# Reading mutations in a minibinder against an SMI1/KNR4 family protein

The target is an SMI1/KNR4 family protein from Flavobacteriales.

Target sequence: MEIKLNKELQKKLDDFLETKDAKMQEFLEILNLNEFTFSQDEINQVEKIYKENEDLYEYAYIYIGEAVIKVLGGFWSIGKFKRDEAYGYPIILAWGEDNYNPRICPDIWLYYIRINDLGKPLGDFIYTP

Starting binder sequence: SYKKRLEADIEKNTKDLEAVGAELAESYAQQPEPPSEEVLELEEYKEFLKKSIKYDKRQLKKANQ

Predicted structure:
Amino acid sequence: MEIKLNKELQKKLDDFLETKDAKMQEFLEILNLNEFTFSQDEINQVEKIYKENEDLYEYAYIYIGEAVIKVLGGFWSIGKFKRDEAYGYPIILAWGEDNYNPRICPDIWLYYIRINDLGKPLGDFIYTP
Amino acid sequence: SYKKRLEADIEKNTKDLEAVGAELAESYAQQPEPPSEEVLELEEYKEFLKKSIKYDKRQLKKANQ
């Protein structure tokens, strides 16, 4: 049985969803791109760009989630388990073809990218999950 | 490292799964049915922990090959 989001979490998710497309248009402009392809090479390039400029955190966050949805499927939601570190963070649910795939939280990957300790290119995580 | 994170998460989530199981058992002993909303939330979290552990173990297995 699935629990509903409380009002605070639903508002956070709604606000995120209302602004994400505009943020992705801003990111295209910053990168001087006409569109995102979400290819493995593009994902790796965005990882490198974020590593070199951490002020792009918000853009990289949304980009990673959009890349997961494009490549693996799923949809945006928000962490609803208070005991989960992703509580209150936008997450991707229902990605991939396996019913046992847990949520993906872009913040977690961005942390390991920032400290240069992800272990392999981000594109590999998304294309060979 | 991310690999060490996976190992730590498996350990923590396994311990948390045991604790949640005990919490549920106690709740059911006091009120077998209908389960409260709080119990239903714990059941869903229990399933999340199971999924997370299974996935992380699979990722470690791939990383060790």

Every structure and binding outcome here is a computer prediction, not a measurement.

## 1. Binder positions 2 and 5

What's the predicted binding outcome of isoleucine in place of Tyr2 and methionine in place of Arg5? A reduction compared with the reference, the best design so far, which for now remains the starting binder.

Both positions lie in the binder's first helix. Tyr2 rests against the target's Trp109, Tyr112, Leu118 and Phe125 and makes a backbone hydrogen bond with Asp117, whereas isoleucine reaches only Gly119 and Lys120. Methionine keeps Arg5's contact with target Tyr112 but loses Ile108 and the salt bridge to Glu85. Either loss could be responsible.

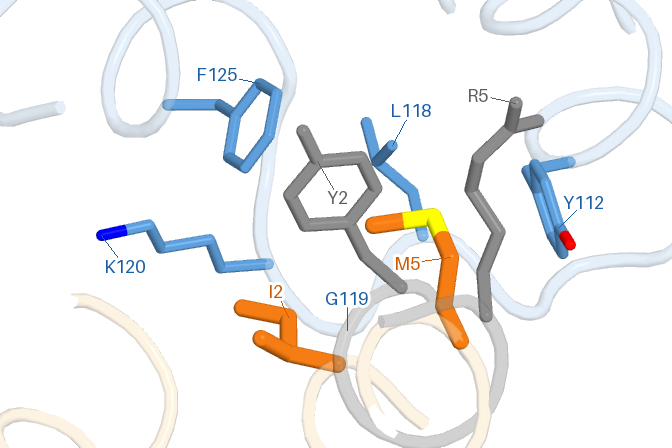
Isoleucine in place of Tyr2 and methionine in place of Arg5 near target Tyr112, Gly119 and Lys120, with old side chains gray (overlaid on the new pose), new ones orange and target residues blue. Each close-up shows one of several predicted models, with close polar atoms joined by dashes; only those that persist from model to model count as bonds in the text.

## 2. Binder position 48

Weaker or stronger: the binder with methionine in place of Phe48? Stronger, by prediction, and it becomes the reference.

In the second helix, Phe48 touches the target's Phe81, Asp84 and Arg103; methionine keeps only the first two. Meanwhile, binder Tyr2 picks up target Gly119, and Arg5 gains hydrogen bonds to the backbone of Asp117 and Leu118. A flexible side chain may let the whole binder settle better than a rigid ring does.

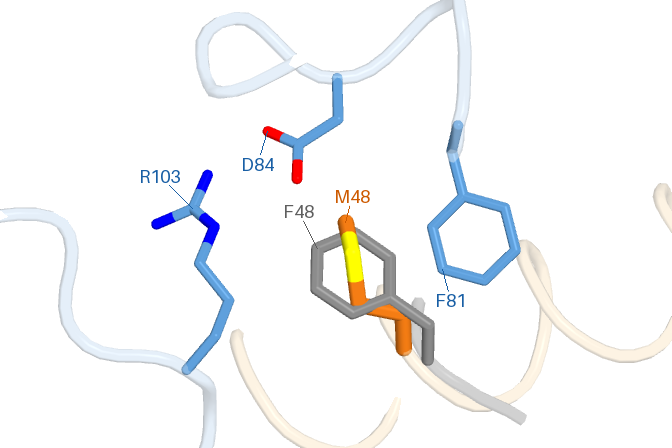
Methionine in place of Phe48, with target Phe81, Asp84 and Arg103.

## 3. Binder positions 9 and 16

Is serine in place of Asp9, together with glutamate in place of Asp16, deleterious to predicted binding? No; it is advantageous, and both mutations join the reference.

Asp9 only grazes target Tyr112, and serine makes no lasting contact. Further along the first helix, Asp16 has no stable partner, but glutamate, one carbon longer, forms a salt bridge with target Arg83. That extra reach is a plausible source of the gain, though neither mutation is tested alone.

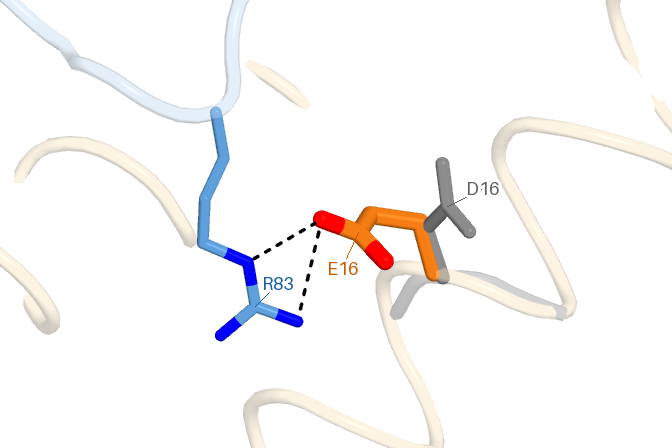
Glutamate in place of Asp16, with target Arg83.

## 4. Binder position 52

What does threonine in place of Ser52 do to computed binding? It brings no meaningful shift, so the reference keeps serine.

Both residues merely brush target Pro102 from the second helix. The added methyl group apparently finds little to grip and little to collide with.

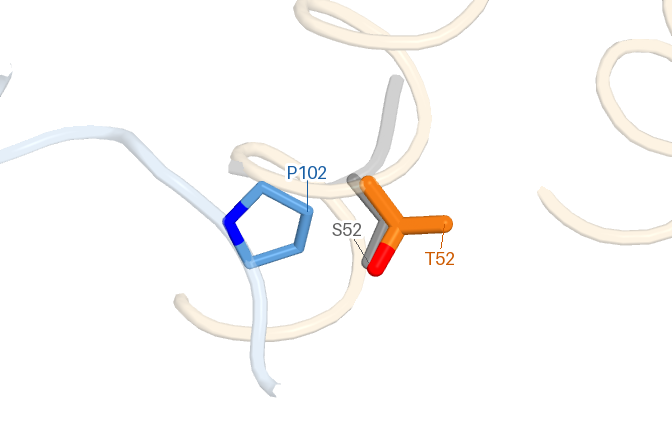
Threonine in place of Ser52, with target Pro102.

## 5. Binder positions 20 and 55

Weaker or stronger: the binder with leucine in place of Val20 and phenylalanine in place of Tyr55? The prediction is weaker, and neither is kept.

Leucine, like valine, scarcely meets target Arg83, and phenylalanine preserves tyrosine's packing against target Trp95 and Pro102. The visible losses lie elsewhere: binder Glu16 gives up its bridge to Arg83, and Tyr2 leaves target Lys120. Conservative mutations can evidently disturb contacts beyond their own.

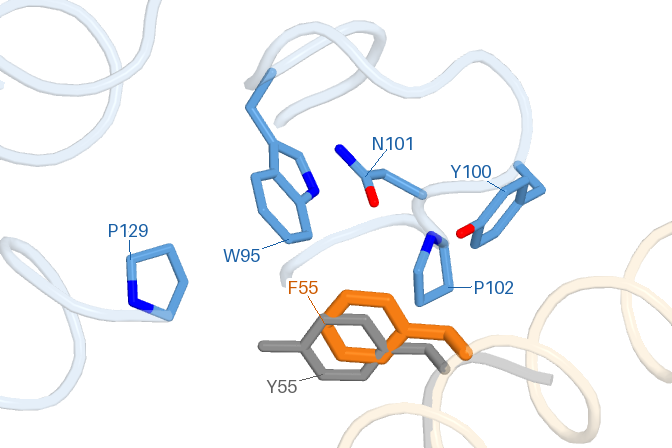
Phenylalanine in place of Tyr55, with target residues including Trp95, Pro102 and Pro129.

## 6. Binder positions 19 and 54

Does lysine in place of Ala19, with arginine in place of Lys54, harm modelled binding? No; it helps, and both are carried into the reference.

Lys19 puts a positive charge near target Arg83, which alanine hardly reaches, and Arg54 makes less contact with target Tyr100 than lysine does. Binder Lys51 gains packing against target Pro102, but Arg58 loses its salt bridge to Asp98. These contacts do not readily explain the improvement.

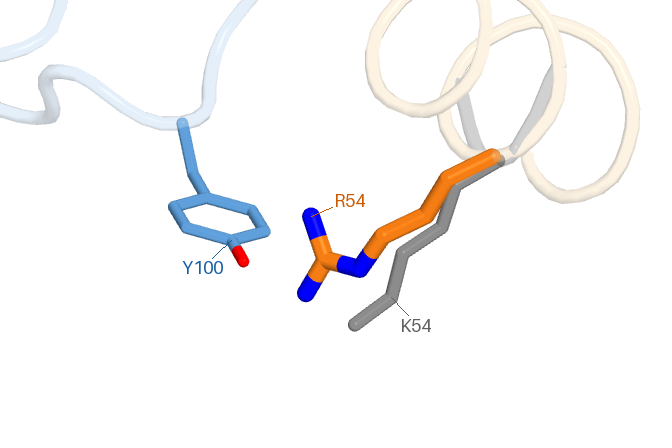
Arginine in place of Lys54, with target Tyr100.

## 7. Binder position 5

What's the expected binding outcome of tyrosine in place of Arg5? A large reduction, so arginine stays.

In the reference, Arg5 lies against target Tyr112 and donates a hydrogen bond to the backbone of Leu118. Tyrosine packs against Tyr112, Leu118 and Phe125, but that bond is gone. Binder Lys12 gains a bridge to target Glu85, while Lys51 slips off Pro102. Extra packing seems a poor trade for arginine's long, charged, hydrogen-bonding side chain.

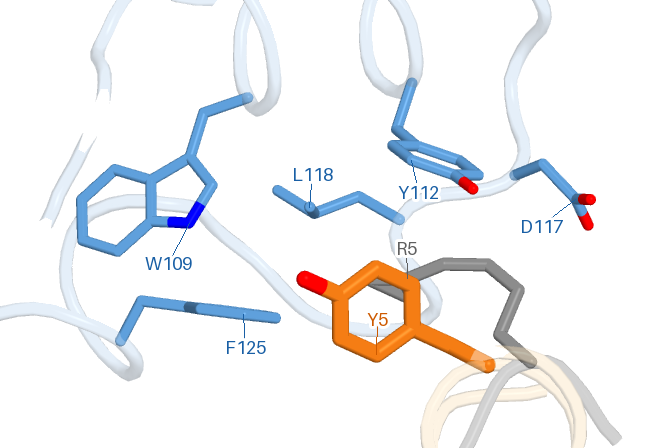
Tyrosine in place of Arg5, with target Trp109, Tyr112, Asp117, Leu118 and Phe125.

## 8. Binder positions 5 and 42

Weaker or stronger: the binder with histidine in place of Arg5 and isoleucine in place of Leu42? Much weaker in the model, and the reference stands.

Histidine packs and hydrogen-bonds with target Tyr112 but, being shorter, misses the Leu118 backbone. In the second helix, isoleucine loses Leu42's faint touch on target Arg83, and nearby binder Tyr45 loses its hydrogen bond to that residue's backbone. The result resembles trial 7, although position 42 may share the blame.

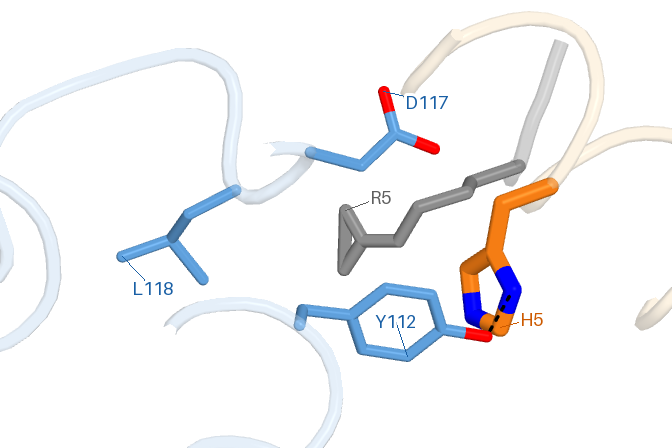
Histidine in place of Arg5, with target Tyr112, Asp117 and Leu118.

## 9. Binder positions 20 and 45

Is aspartate in place of Val20, along with glutamate in place of Tyr45, deleterious to predicted binding? Yes, severely, and both are discarded.

Each new acid forms a salt bridge with target Arg83, but binder Glu23 loses its own. Tyr45 covers target Phe81, Arg83 and Asp84 and hydrogen-bonds to the Arg83 backbone; of these contacts, glutamate retains only the packing on Phe81. Binder Arg5 also loses its bond to target Leu118. Crowding acids around one arginine probably cannot repay the loss of a well-seated ring.

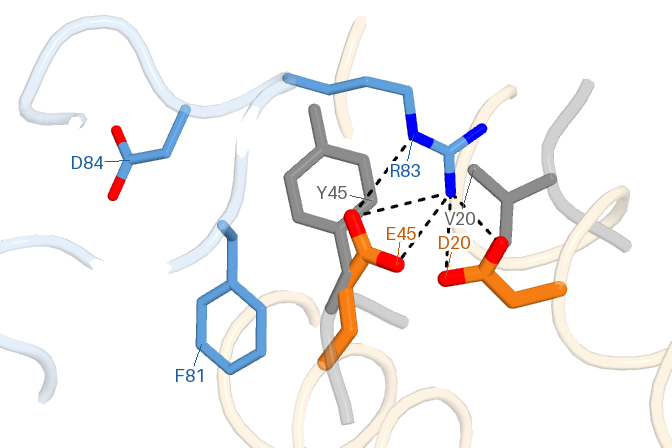
Glutamate in place of Tyr45 and aspartate in place of Val20, with target Phe81, Arg83 and Asp84.

## 10. Binder positions 23 and 62

What's the computed outcome for binding of glutamine in place of Glu23 and valine in place of Lys62? A steep reduction, leaving the reference unchanged.

Glutamine turns the first helix's salt bridge from Glu23 to target Arg83 into a hydrogen bond from a neutral side chain. Near the binder's far end, valine trades Lys62's hydrogen bond to the target's Pro129 backbone for packing against Asp124, Phe125 and Thr128. Binder Tyr2 shifts, and Arg5 lets go of target Leu118. Both charges may matter, but this trial cannot separate them.

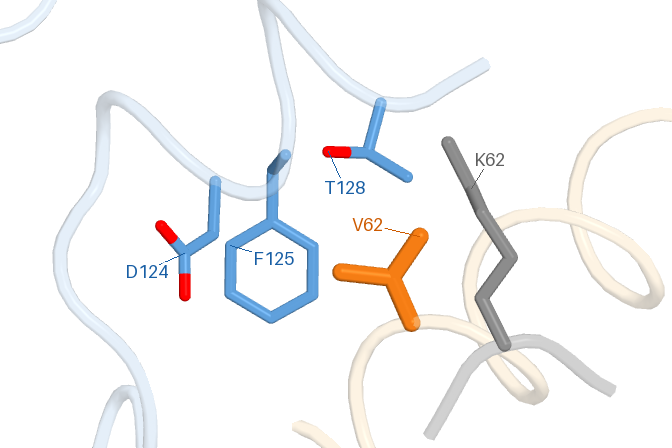
Valine in place of Lys62, with target Asp124, Phe125 and Thr128 and the old binder overlaid on the new pose.

## 11. Binder positions 5 and 48

Weaker or stronger: the binder with lysine in place of Arg5 and phenylalanine in place of Met48? It is predicted to be weaker and is not adopted.

Lysine keeps the charge and the contact with target Tyr112, but bonds to the backbone of Asp117 instead of Leu118. Phenylalanine regains target Arg103, while binder Tyr45 loses Asp84 and its bond to the Arg83 backbone. Since this undoes the gainful mutation of trial 2, we cannot tell whether lysine itself costs anything.

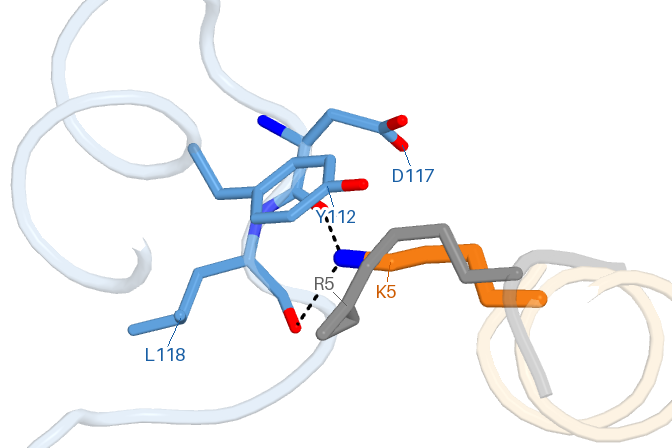
Lysine in place of Arg5, with target Tyr112, Asp117 and Leu118.

## 12. Binder positions 1 and 42

Is proline in place of Ser1, with valine in place of Leu42, detrimental to modelled binding? Yes, and the reference keeps both old residues.

Ser1, ahead of the first helix, only skims target Asp117, and Leu42 only skims Arg83; neither replacement holds a contact. As with isoleucine at 42, binder Tyr45 loses its bond to the Arg83 backbone. Leucine may help position that tyrosine, though neither trial isolates the effect.

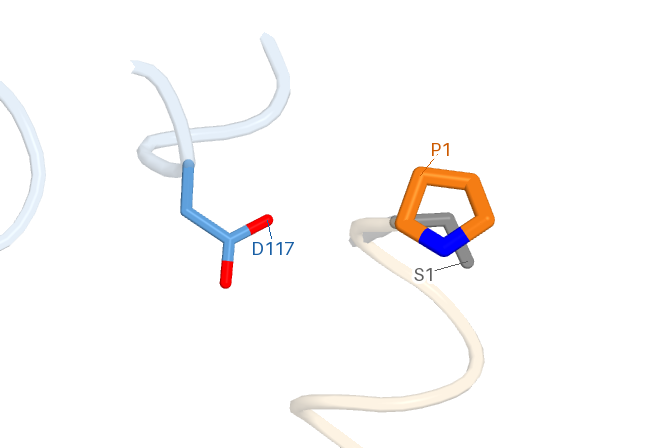
Proline in place of Ser1, with target Asp117.

## 13. Binder positions 16 and 55

What's the predicted binding outcome of glycine in place of Glu16 and phenylalanine in place of Tyr55? A reduction, so neither goes forward.

Glycine removes a salt bridge to target Arg83 and tends to destabilize helices. Phenylalanine keeps target Trp95 and Pro102 but loses the contact Tyr55 now makes with Pro129. Binder Tyr45 also loses its backbone partner on Arg83. Both trials with Phe55 lack the Glu16 bridge, so the value of tyrosine's hydroxyl remains uncertain.

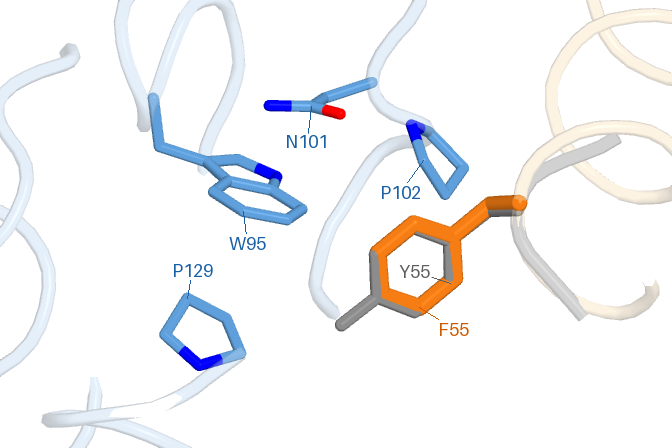
Phenylalanine in place of Tyr55, with target Trp95, Asn101, Pro102 and Pro129.

## 14. Binder positions 45 and 47

Weaker or stronger: the binder with methionine in place of Tyr45 and alanine in place of Glu47? Weaker, as computed, and the reference holds.

Position 47 has no consistent target contact with either residue. Methionine still lies against target Phe81 and Arg83, but lacks tyrosine's contact with Asp84 and its hydrogen bond to the Arg83 backbone. Position 45 is therefore the likelier cause.

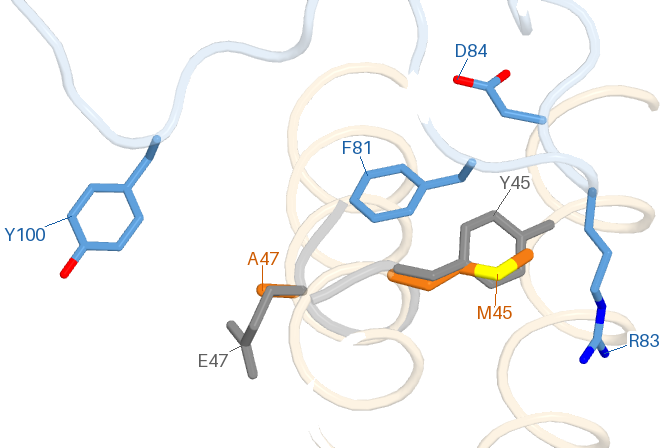
Methionine in place of Tyr45 and alanine in place of Glu47, with target Phe81, Arg83, Asp84 and Tyr100.

## 15. Binder positions 1 and 44

Is tyrosine in place of Ser1, with phenylalanine in place of Glu44, deleterious to expected binding? Yes, markedly, and both are dropped.

Tyrosine adds packing against target Asp117. In the second helix, phenylalanine keeps Glu44's packing with target Glu2, Ile3 and Phe81, but can neither hydrogen-bond to the Ile3 backbone nor pair with Lys80. Those lost polar links probably dominate, even though binder Arg54 and Arg58 gain bridges to target Asp98.

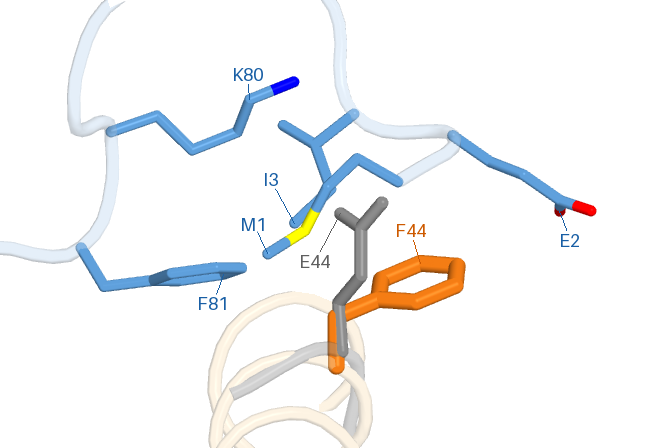
Phenylalanine in place of Glu44, with target Met1, Glu2, Ile3, Lys80 and Phe81.

## 16. Binder positions 45 and 52

What does the model predict for binding with phenylalanine in place of Tyr45 and tyrosine in place of Ser52? A reduction; the reference is unchanged.

Phenylalanine preserves the packing against target Phe81, Arg83 and Asp84 but has no hydroxyl, and the bond to the Arg83 backbone disappears. Tyr52 goes well beyond serine's slight contact, packing against target Pro102 and Arg103 and hydrogen-bonding to the latter. The missing hydroxyl may outweigh these gains, or the bulk at 52 may itself be a burden.

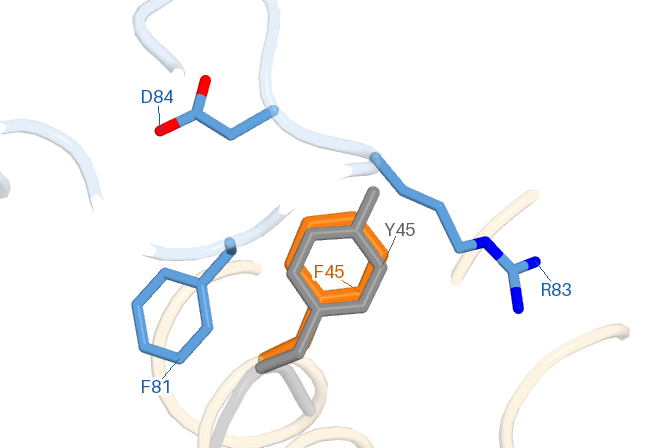
Phenylalanine in place of Tyr45, with target Phe81, Arg83 and Asp84.

## 17. Binder position 23

Weaker or stronger: the binder with lysine in place of Glu23? Far weaker, by prediction, so glutamate stays.

The charge reversal abolishes the salt bridge to target Arg83, and lysine finds no other steady partner. As with glutamine here, binder Tyr2 shifts and Arg5 loses its bond to target Leu118. This lone mutation suggests that the Glu23 bridge helps hold the whole first helix in place.

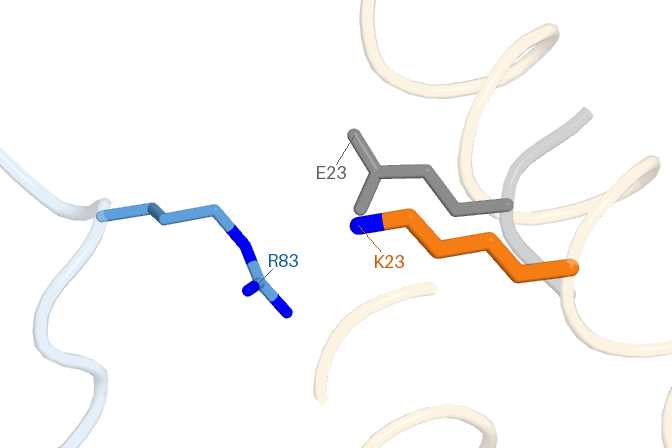
Lysine in place of Glu23, with target Arg83.

## 18. Binder position 5

Is methionine in place of Arg5, on its own, deleterious to predicted binding? Yes, and the reference keeps arginine.

Methionine maintains the packing against target Tyr112, but its side chain cannot donate a hydrogen bond to Leu118. Binder Lys12 gains a bridge to target Glu85, while Lys51 and Lys62 lose their holds on Pro102 and Pro129. A long, flexible side chain is apparently not enough without arginine's polar tip.

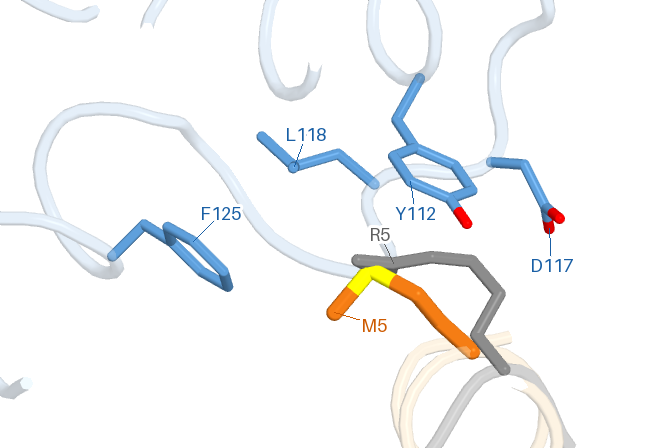
Methionine in place of Arg5, with target Tyr112, Asp117, Leu118 and Phe125.

## What this target wants from a binder

The best design is the reference from trial 6, which carries Ser9, Glu16, Lys19, Met48 and Arg54. It has a confidently modelled interface and is predicted to bind far better than the starting binder.

Final binder sequence: SYKKRLEASIEKNTKELEKVGAELAESYAQQPEPPSEEVLELEEYKEMLKKSIRYDKRQLKKANQ

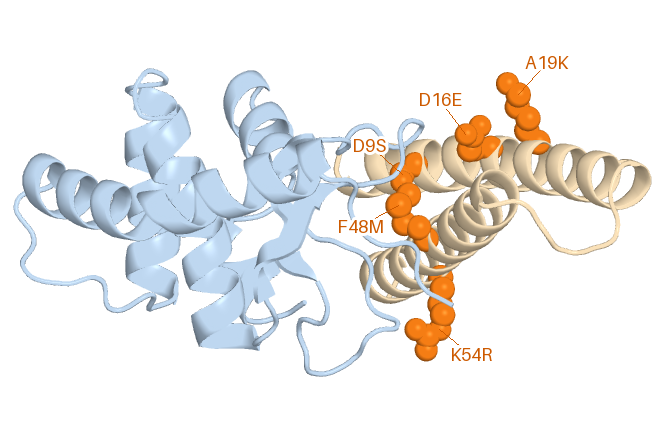
The final complex, with the target pale blue, the binder pale orange and side chains that differ from the start as orange spheres.

On the binder's first helix, the predictions favor arginine at 5, lying against target Tyr112 and bonding to the Leu118 backbone, and glutamate at 23, paired with target Arg83. Single mutations support both. Less directly, they favor a glutamate at 16 that also reaches Arg83, and a tyrosine at 2 beside target Gly119, Lys120 and Phe125.

On the second helix, they favor flexible methionine over phenylalanine at 48, against target Phe81 and Asp84. Paired mutations point to glutamate at 44, for target Lys80 and the Ile3 backbone, and tyrosine at 45, for both its ring and its bond to the Arg83 backbone. The binder's Leu40, Glu41, Lys51, Tyr55 and Lys62 complete the interface, though none is tested alone.

The predictions argue against a ring at 5, loss of the negative charge at 23, and extra acids around target Arg83 at the expense of Tyr45. More generally, they discourage trading a well-placed hydrogen bond or salt bridge for additional packing.